Client: Let's start with the two sequences.
Target, an acylphosphatase from Pseudomonadota, possibly one domain of it: MADTGRDAETAVRIIVRGRVQGVGYRAFVLSQAQARGIAGWVRNRRNGDVEAVFAGPGGAVKALCEICREGPPYAAVEALDIIPADRQELSEVDMQDRFVLRPTL
Starting binder, a nanobody of 126 residues: QVQLVESGGGLVQAGGSLRLSCAASGNTFSISITGWYRQTPGSQRELVATIILYSDRPAGNTNYVDSVKGRFTISGDNAKNTVYLQMSSLKPEDTAVYYCNLFAFPGSGTRAYPYWGQGTQVTVSS

Structure prediction before any mutation:
Amino acid sequence: MADTGRDAETAVRIIVRGRVQGVGYRAFVLSQAQARGIAGWVRNRRNGDVEAVFAGPGGAVKALCEICREGPPYAAVEALDIIPADRQELSEVDMQDRFVLRPTL
Amino acid sequence: QVQLVESGGGLVQAGGSLRLSCAASGNTFSISITGWYRQTPGSQRELVATIILYSDRPAGNTNYVDSVKGRFTISGDNAKNTVYLQMSSLKPEDTAVYYCNLFAFPGSGTRAYPYWGQGTQVTVSS
Repeated sequence: MADTGRDAETAVRIIVRGRVQGVGYRAFVLSQAQARGIAGWVRNRRNGDVEAVFAGPGGAVKALCEICREGPPYAAVEALDIIPADRQELSEVDMQDRFVLRPTL
Repeated sequence: QVQLVESGGGLVQAGGSLRLSCAASGNTFSISITGWYRQTPGSQRELVATIILYSDRPAGNTNYVDSVKGRFTISGDNAKNTVYLQMSSLKPEDTAVYYCNLFAFPGSGTRAYPYWGQGTQVTVSS
């Protein structure tokens, strides 16, 4: 921890597989991120996955990832991979917008 | 266009209860987030609670900020296109203008589009 008295800032990319599109998963992620003050984004992938980047205090980011393994009631999460976000992905996070939806890729 | 109308605000003693209603018209989206925000003068709007709504199935996850957990309950009635916030054990710190909000999720749209109601005043006297 470089800064006194604060959680270390962290950023991760997640890939979520399973029945996670058309079931409110992106809405779930947006709601959970807003409640935790986490910046980043979420989007559908054309292969059926959901992808997100979370940036914020490490403890809050960790908690968000854990709740994302559960997902909303109509989702069935089969796997959730956590990957460190690279510099380009971090530059795409707009701290003014907090947490946003991005177009499907 | 989606229009949101809040009701149910008013003056209440600490420890009391109120039920806020948010009636939505024109919502044709299959998935939306409806929620309540509150604002005191000189502050930014604060998220209070959200609920995920589906056009063809029961409402999904609810979420609350820590300061209202155990005291406030958000619920939806799809037949009436209405979302409620049941507020119990009210404290003077809950005094604020409460706004209903809806984020619509268009299919492959680039961004959720927010709709806001006009706000309803809740005043909790000590």
What should I know about the site?

Consultant: Acylphosphatases are small enzymes that split acyl phosphates. The patch in question runs over the target's loop Gly22 to Gly24, a helical stretch from Arg26 to Ala35, the loop Pro72 to Tyr74, and the end of the chain, Leu101 to Thr104. It is largely greasy, with polar spots such as Ser31 and Gln34. Binder numbers simply count along the chain, not by an antibody scheme. Everything here is computed, not measured: the structures are modelled, and each swap's effect is read from how favorably a structure prediction model rates the interface. The starting binder has no dependable modelled pose, so its own contacts can't be described.

Client: Consider Gly109 to Pro with Thr110 to Asp, both in CDR3. Does the pair raise, lower, or preserve binding to the target?

Consultant: Preserves it, by prediction, so the starting design remains the incumbent. In the mutant's model, Asp110 only grazes the target's Pro103 and Thr104, and Pro109 has no lasting contact. Such light contact probably adds little.

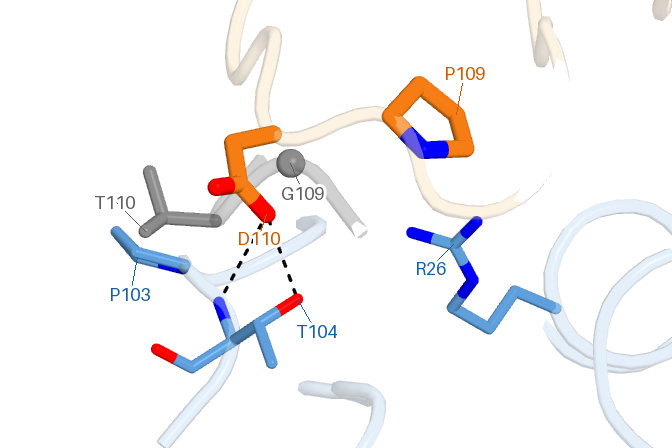
Gly109 to Pro and Thr110 to Asp beside the target's Arg26, Pro103 and Thr104, with old side chains gray, new ones orange and target residues blue. Only one of the repeated predictions is pictured each time, with dashes for its possible hydrogen bonds; the discussion ignores those that don't recur across predictions.

Client: Is Ile33 to Thr in CDR1, together with Arg57 to Lys in CDR2, bad news for binding?

Consultant: Yes, the prediction is bad news: the mutant ranks worse, and the incumbent stays. Neither the old residues nor the new ones have a reliable placement to inspect. Threonine is more polar than isoleucine, which may suit a greasy surface less, but the two swaps can't be told apart here.

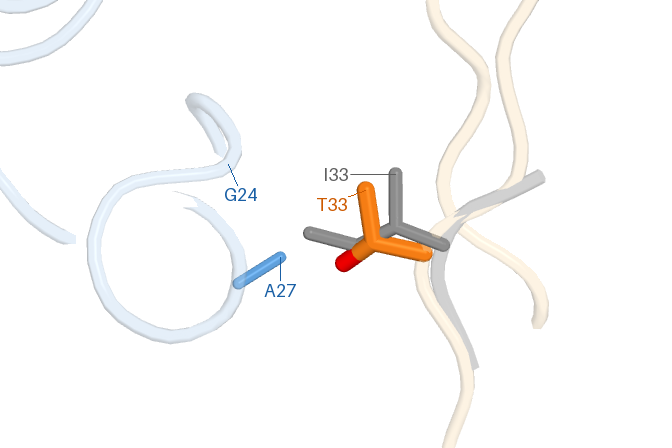
Ile33 to Thr, with the target's Gly24 and Ala27.

Client: Explain how Ile33 to Leu, on its own, changes binding to the target.

Consultant: It boosts predicted binding, and by a large margin. Ile33 had no trustworthy contacts to compare, but Leu33 now sits against the target's Leu30 and Ser31, and the whole binder gains a confident pose. Leucine is as greasy as isoleucine but branches differently, so side-chain shape is the likely reason. This mutant becomes the incumbent, and Leu33 is carried forward.

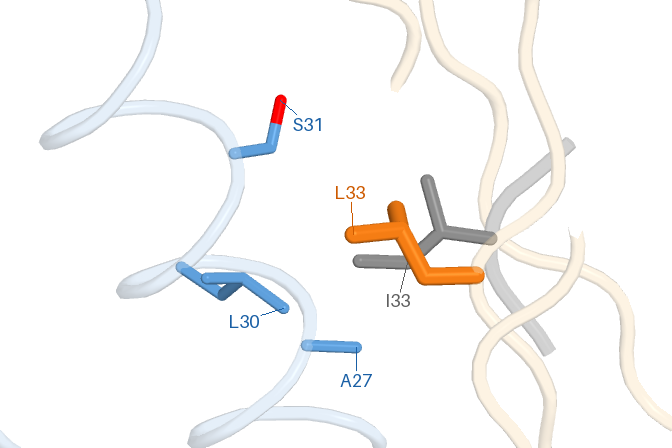
Ile33 to Leu, with the target's Ala27, Leu30 and Ser31.

Client: Next, Ile52 to Asp in CDR2. In the incumbent, Ile52 packs against the target's Ala27 and Phe28. Does the swap help or hurt?

Consultant: It hurts badly, according to the model. The confident pose disappears, so Asp52 has no contacts worth describing. A negative charge probably sits poorly where a greasy side chain met alanine and phenylalanine. The incumbent is unchanged.

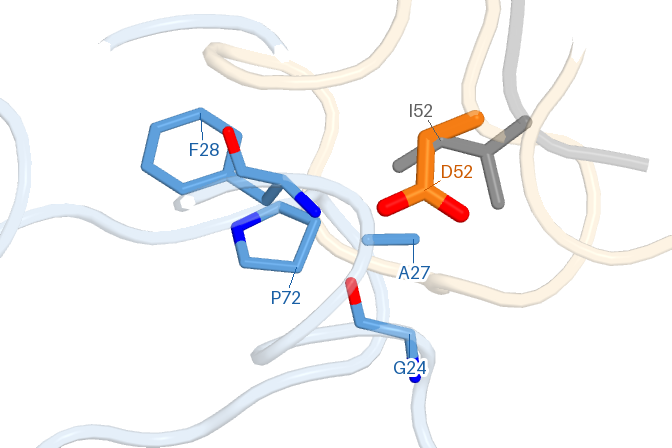
Ile52 to Asp, with the target's Gly24, Ala27, Phe28 and Pro72.

Client: Consider Arg57 to Trp, also in CDR2. Does it raise, lower, or preserve binding?

Consultant: Arg57 lies against the target's Tyr74 in the incumbent. Replacing it lowers predicted binding sharply, and the incumbent holds. The model no longer places the binder with confidence. Tryptophan is bulky and aromatic but lacks arginine's positive charge, and that loss may matter beside the tyrosine.

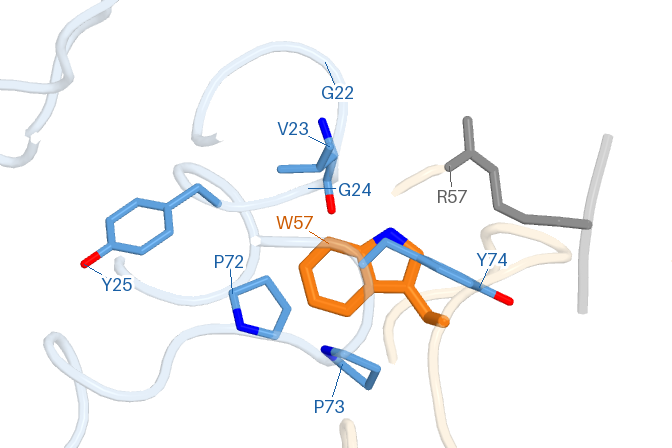
Arg57 to Trp, with target residues including Val23, Pro72 and Tyr74.

Client: May I ask whether Thr50 to Val plus Ile52 to Trp is bad news? Both positions are in CDR2.

Consultant: In the incumbent, Thr50 hydrogen-bonds to the target's Ser31 and packs on it, while Ile52 covers Ala27 and Phe28. The forecast for the pair is very bad news, with no firm pose left, so the incumbent stands. Valine can't make threonine's side-chain hydrogen bond, and tryptophan may be too large for its spot. The mutant doesn't say which swap does the damage.

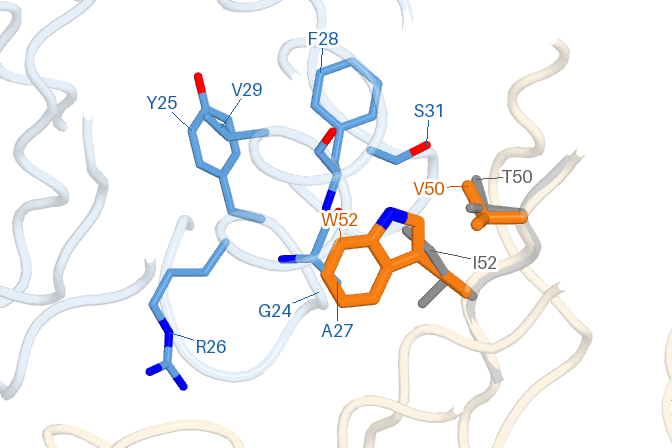
Thr50 to Val and Ile52 to Trp, with target residues including Ala27, Phe28 and Ser31.

Client: Explain what Thr50 to Tyr with Phe103 to Leu does to binding.

Consultant: Thr50 has its Ser31 contacts, and Phe103, in CDR3, rests on the target's Leu30. Together the swaps erode predicted binding severely, and the incumbent is kept. The pose is lost. Tyrosine is much larger than threonine, and leucine lacks phenylalanine's ring; either could be at fault.

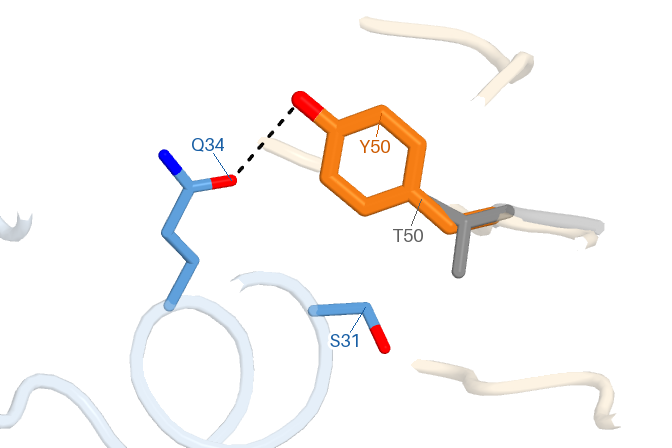
Thr50 to Tyr, with the target's Ser31 and Gln34.

Client: Phe103 to Pro alone: does it help or hurt?

Consultant: Phe103's contact is again the target's Leu30. The swap hurts, with a large predicted loss, and the incumbent remains. No reliable pose survives. Proline is smaller and has no aromatic ring, so it probably can't cover the leucine as phenylalanine does.

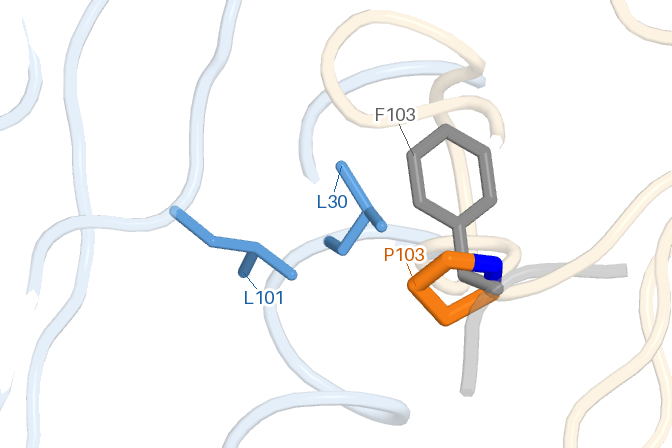
Phe103 to Pro, with the target's Leu30 and Leu101.

Client: Consider Tyr54 to Ser in CDR2 with Ala112 to Ser in CDR3. Do they raise, lower, or preserve binding?

Consultant: Tyr54 packs on the target's Val23 and Tyr74, and its side chain hydrogen-bonds to the backbone of Val23. Ala112 packs on Leu101. The pair lowers predicted binding by a wide margin, the confident pose goes, and the incumbent stays. Serine keeps a hydroxyl but loses tyrosine's ring, a plausible cause, though Ala112 changes too.

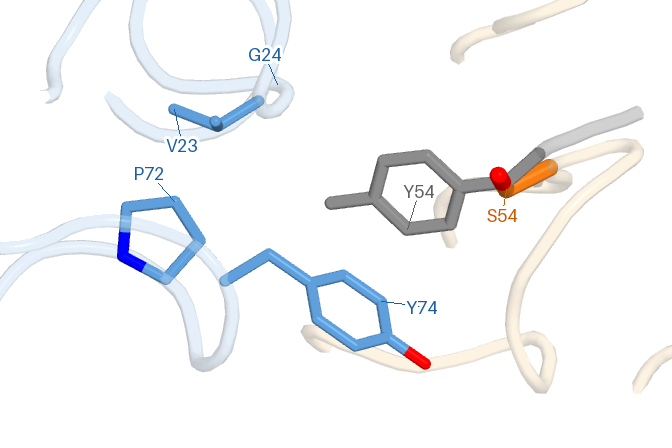
Tyr54 to Ser, with the target's Val23, Gly24, Pro72 and Tyr74.

Client: Is Gly109 to Asp bad news for the binder?

Consultant: Gly109 just brushes the target's Thr104. The swap is neither good nor bad by prediction, so the incumbent is unchanged. Asp109 lightly touches Arg46, Pro103 and Thr104, and the binder's Tyr54 also packs on Gly24. Aspartate's charge could attract Arg46, but so slight a contact probably yields little.

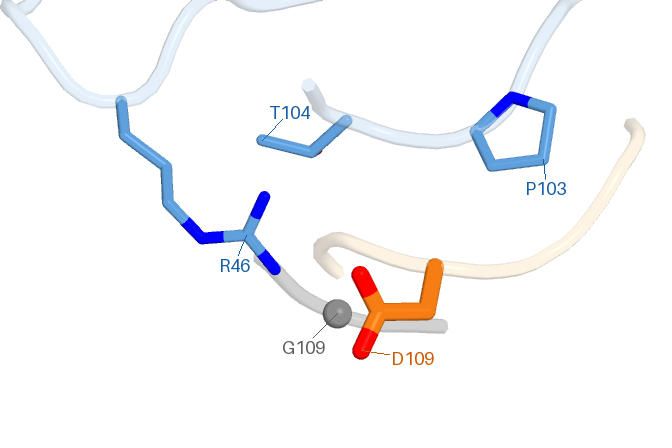
Gly109 to Asp, with the target's Arg46, Pro103 and Thr104.

Client: Explain how Ile52 to Ser plus Arg57 to Ile changes binding.

Consultant: Ile52 covers Ala27 and Phe28, and Arg57 lies on Tyr74. The double swap is expected to erode binding heavily, leaving no dependable pose, and the incumbent holds. Serine offers little greasy surface, and isoleucine carries no charge. The two effects aren't separated.

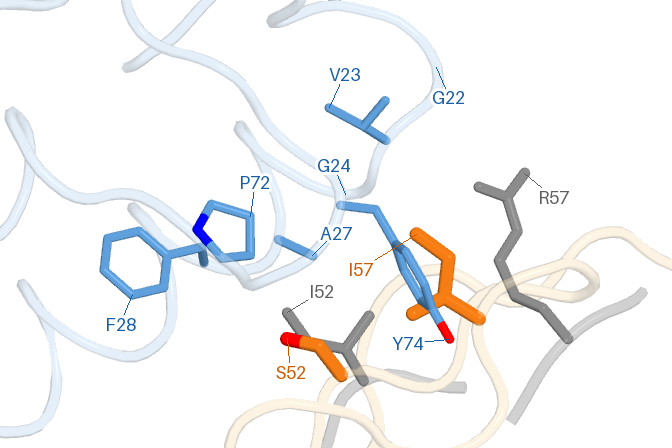
Ile52 to Ser and Arg57 to Ile, with target residues including Ala27, Phe28 and Tyr74.

Client: What about Ile52 to Tyr with Pro58 to Leu, both in CDR2: help or hurt?

Consultant: Besides Ile52's contacts with Ala27 and Phe28, the incumbent has a hydrogen bond from Pro58's backbone to the target's Tyr74. The pair hurts, and the predicted drop is large; the incumbent stays. The model finds no firm placement. Tyrosine is bigger and more polar than isoleucine, while leucine lacks proline's stiffness, so either swap may contribute.

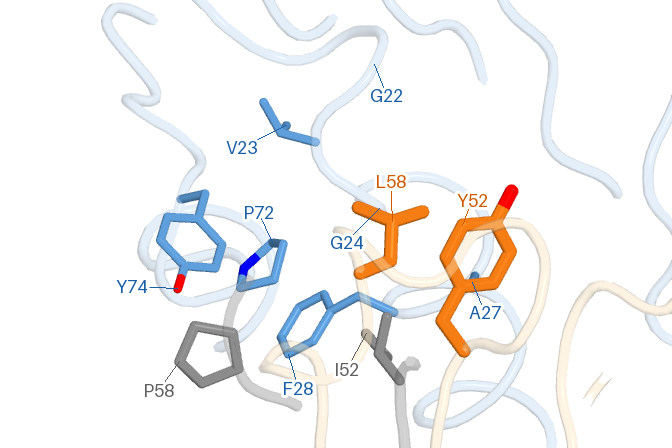
Ile52 to Tyr and Pro58 to Leu, with target residues including Ala27, Phe28 and Tyr74.

Client: Consider Ile31 to Trp in CDR1 with Ile52 to Asn. Do they raise, lower, or preserve binding?

Consultant: Ile31 packs on the target's loop at Gly22, Val23 and Gly24, and Ile52 on Ala27 and Phe28. Predicted binding is lowered a great deal, the pose is lost, and the incumbent is retained. Tryptophan may be too bulky for the loop, and asparagine too polar for its neighbors, but the mutant can't apportion blame.

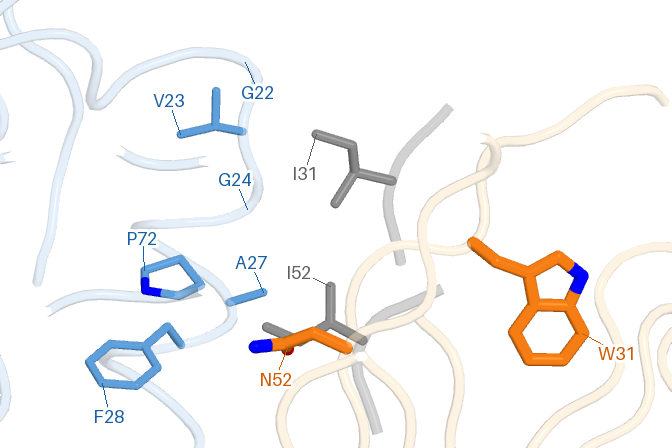
Ile31 to Trp and Ile52 to Asn, with target residues including Val23, Gly24, Ala27 and Phe28.

Client: Now Gly109 to Pro and Thr110 to Asp again, this time on the incumbent with Leu33. Bad news?

Consultant: In this background Gly109 grazes Thr104, and Thr110 has no steady contact. The pair is good news: a plain predicted gain, though not a huge one. Asp110 now packs on the target's Pro103 and hydrogen-bonds to Thr104, to both its backbone and its side chain. Pro109 touches nothing steadily. Aspartate's added polar contacts are a likely reason, but proline's share is unknown. This mutant becomes the incumbent, carrying Leu33, Pro109 and Asp110.

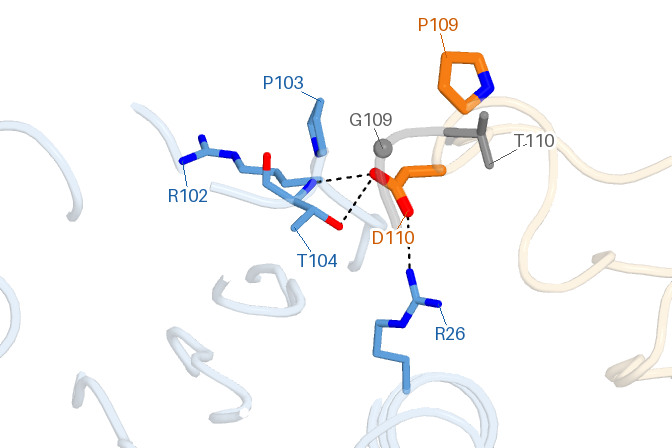
Gly109 to Pro and Thr110 to Asp, with the target's Arg26, Arg102, Pro103 and Thr104.

Client: Explain how Leu33 to Ile with Phe103 to Tyr changes binding.

Consultant: Leu33 sits on Leu30 and Ser31, and Phe103 on Leu30. The pair erodes predicted binding strongly, so the incumbent stays. Ile33 shifts to Ala27 and Ser31, while Tyr103 still reaches Leu30. Isoleucine's different branching may explain its lost grip on Leu30, but tyrosine's added hydroxyl could also count.

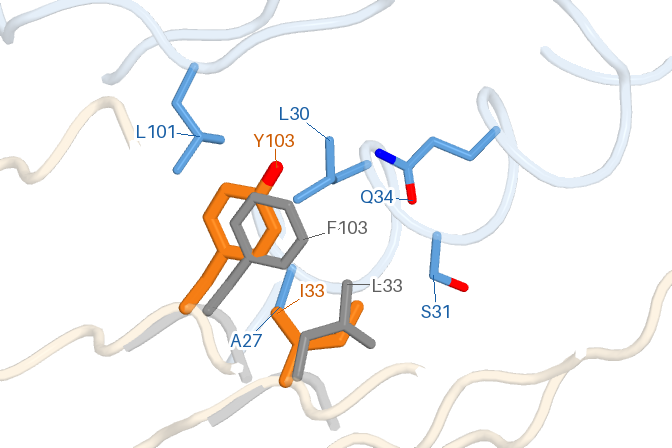
Leu33 to Ile and Phe103 to Tyr, with target residues including Ala27, Leu30 and Ser31.

Client: Thr50 to Tyr, now by itself: help or hurt?

Consultant: Thr50 hydrogen-bonds to Ser31. The swap hurts, with a large predicted loss, and the incumbent remains. Yet Tyr50 packs on Ser31 and hydrogen-bonds to both it and Gln32, and Tyr54 gains Gly24. Elsewhere the binder loses Leu47's packing on Gln34, Asn63's hydrogen bond to Ser31's backbone, and Asp110's bond to Thr104's side chain. Tyrosine's size probably disturbs its surroundings more than its own contacts repay.

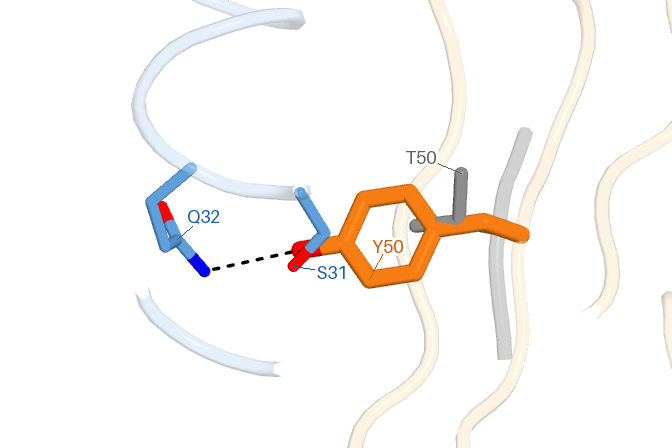
Thr50 to Tyr, with the target's Ser31 and Gln32.

Client: Consider Leu33 to Ile with Tyr54 to Lys. Do they raise, lower, or preserve binding?

Consultant: Leu33 holds Leu30 and Ser31; Tyr54 holds Val23 and Tyr74. The pair is predicted to lower binding steeply, with no reliable pose, and the incumbent is kept. Lysine lacks tyrosine's aromatic ring, which may matter, but the change at Leu33 is mixed in.

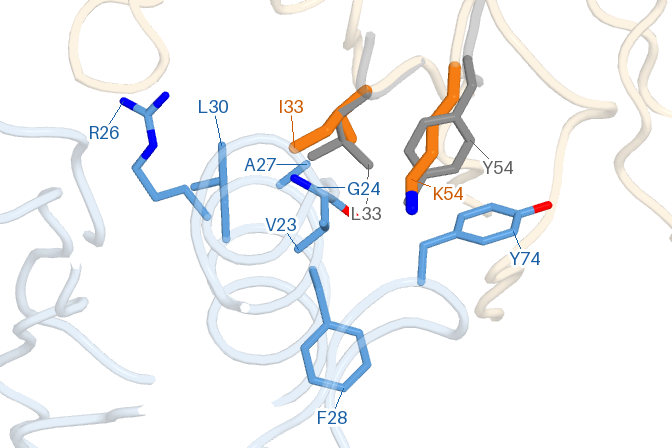
Leu33 to Ile and Tyr54 to Lys, with target residues including Val23, Leu30 and Tyr74.

Client: Is Arg57 to Leu bad news?

Consultant: Arg57 packs on Tyr74. Yes, it's bad news by prediction, a plain loss, and the incumbent stands. Leu57 still packs on Tyr74, and the binder's Asn61 gains Pro73, but Asp110 loses its hydrogen bond to Thr104's side chain. Leucine is greasy enough to keep the contact, so arginine's missing charge may be what costs.

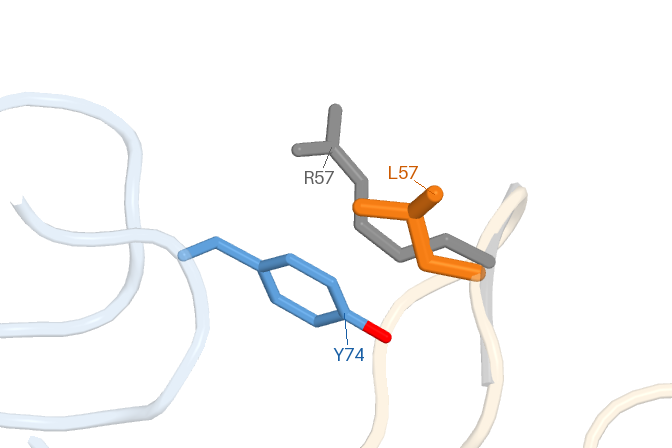
Arg57 to Leu, with the target's Tyr74.

Client: Explain how Pro114 to Asp, in CDR3, changes binding.

Consultant: Pro114 has no steady contact with the target. Even so, the swap is predicted to erode binding heavily, and the incumbent is unchanged. Asp114 touches nothing steadily either, so the contacts don't explain the loss. Proline's stiffness may help hold the loop in shape, but that is a guess.

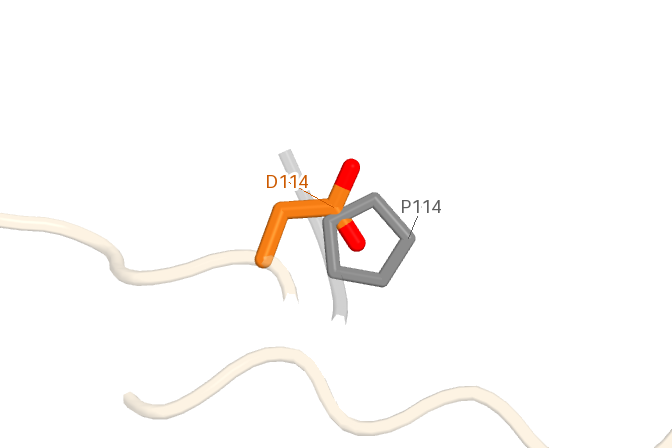
Pro114 to Asp, with no target residue close enough to be drawn.

Client: Which design is best overall, then?

Consultant: The incumbent with Ile33 to Leu, Gly109 to Pro and Thr110 to Asp. It is predicted to be far better than the start, with a confident modelled interface, though whether it really binds is unknown.
Best design: QVQLVESGGGLVQAGGSLRLSCAASGNTFSISLTGWYRQTPGSQRELVATIILYSDRPAGNTNYVDSVKGRFTISGDNAKNTVYLQMSSLKPEDTAVYYCNLFAFPGSPDRAYPYWGQGTQVTVSS

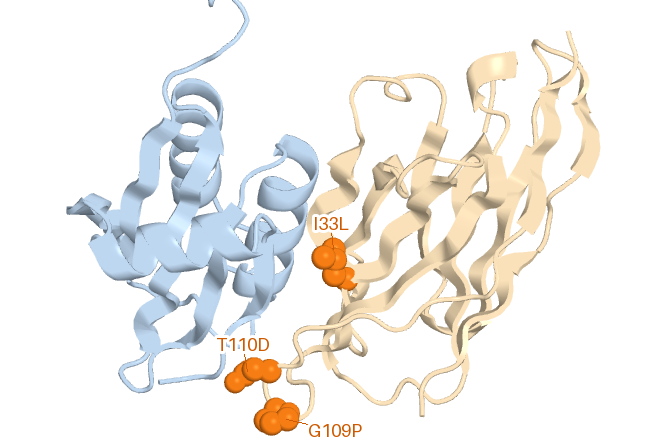
The whole complex, target pale blue and binder pale orange, with the side chains that differ from the start as orange spheres.

Client: What does this target want from a binder?

Consultant: The predictions favor a greasy core with polar contacts around it. At 33, leucine facing Leu30 and Ser31 is preferred; isoleucine is clearly poorer in the one clean comparison. At 52, keep isoleucine against Ala27 and Phe28. Aspartate alone fails there, and serine, asparagine, tyrosine and tryptophan all appear in failing pairs. At 103, an aromatic residue suits Leu30: proline alone fails, while leucine and tyrosine are tested only in pairs.

Around that core, position 50 wants a small side chain that can hydrogen-bond to Ser31, and tyrosine is too much. Position 57 favors arginine beside Tyr74, since tryptophan and leucine each lose ground alone. Tyr54, with its ring and its bond to Val23's backbone, looks worth keeping, as does Ile31 against the Gly22 to Gly24 loop, but both are tested only in pairs. Asp110 gives the chain end at Pro103 and Thr104 a polar partner, useful once Leu33 is in place, with Pro109's part unresolved.

Avoid charge at 52, oversized residues at 50, and aspartate at 114, where a residue matters without touching the target. Phe105, which packs on Arg26, Ala27 and Leu101, is never varied, so its importance is only presumed.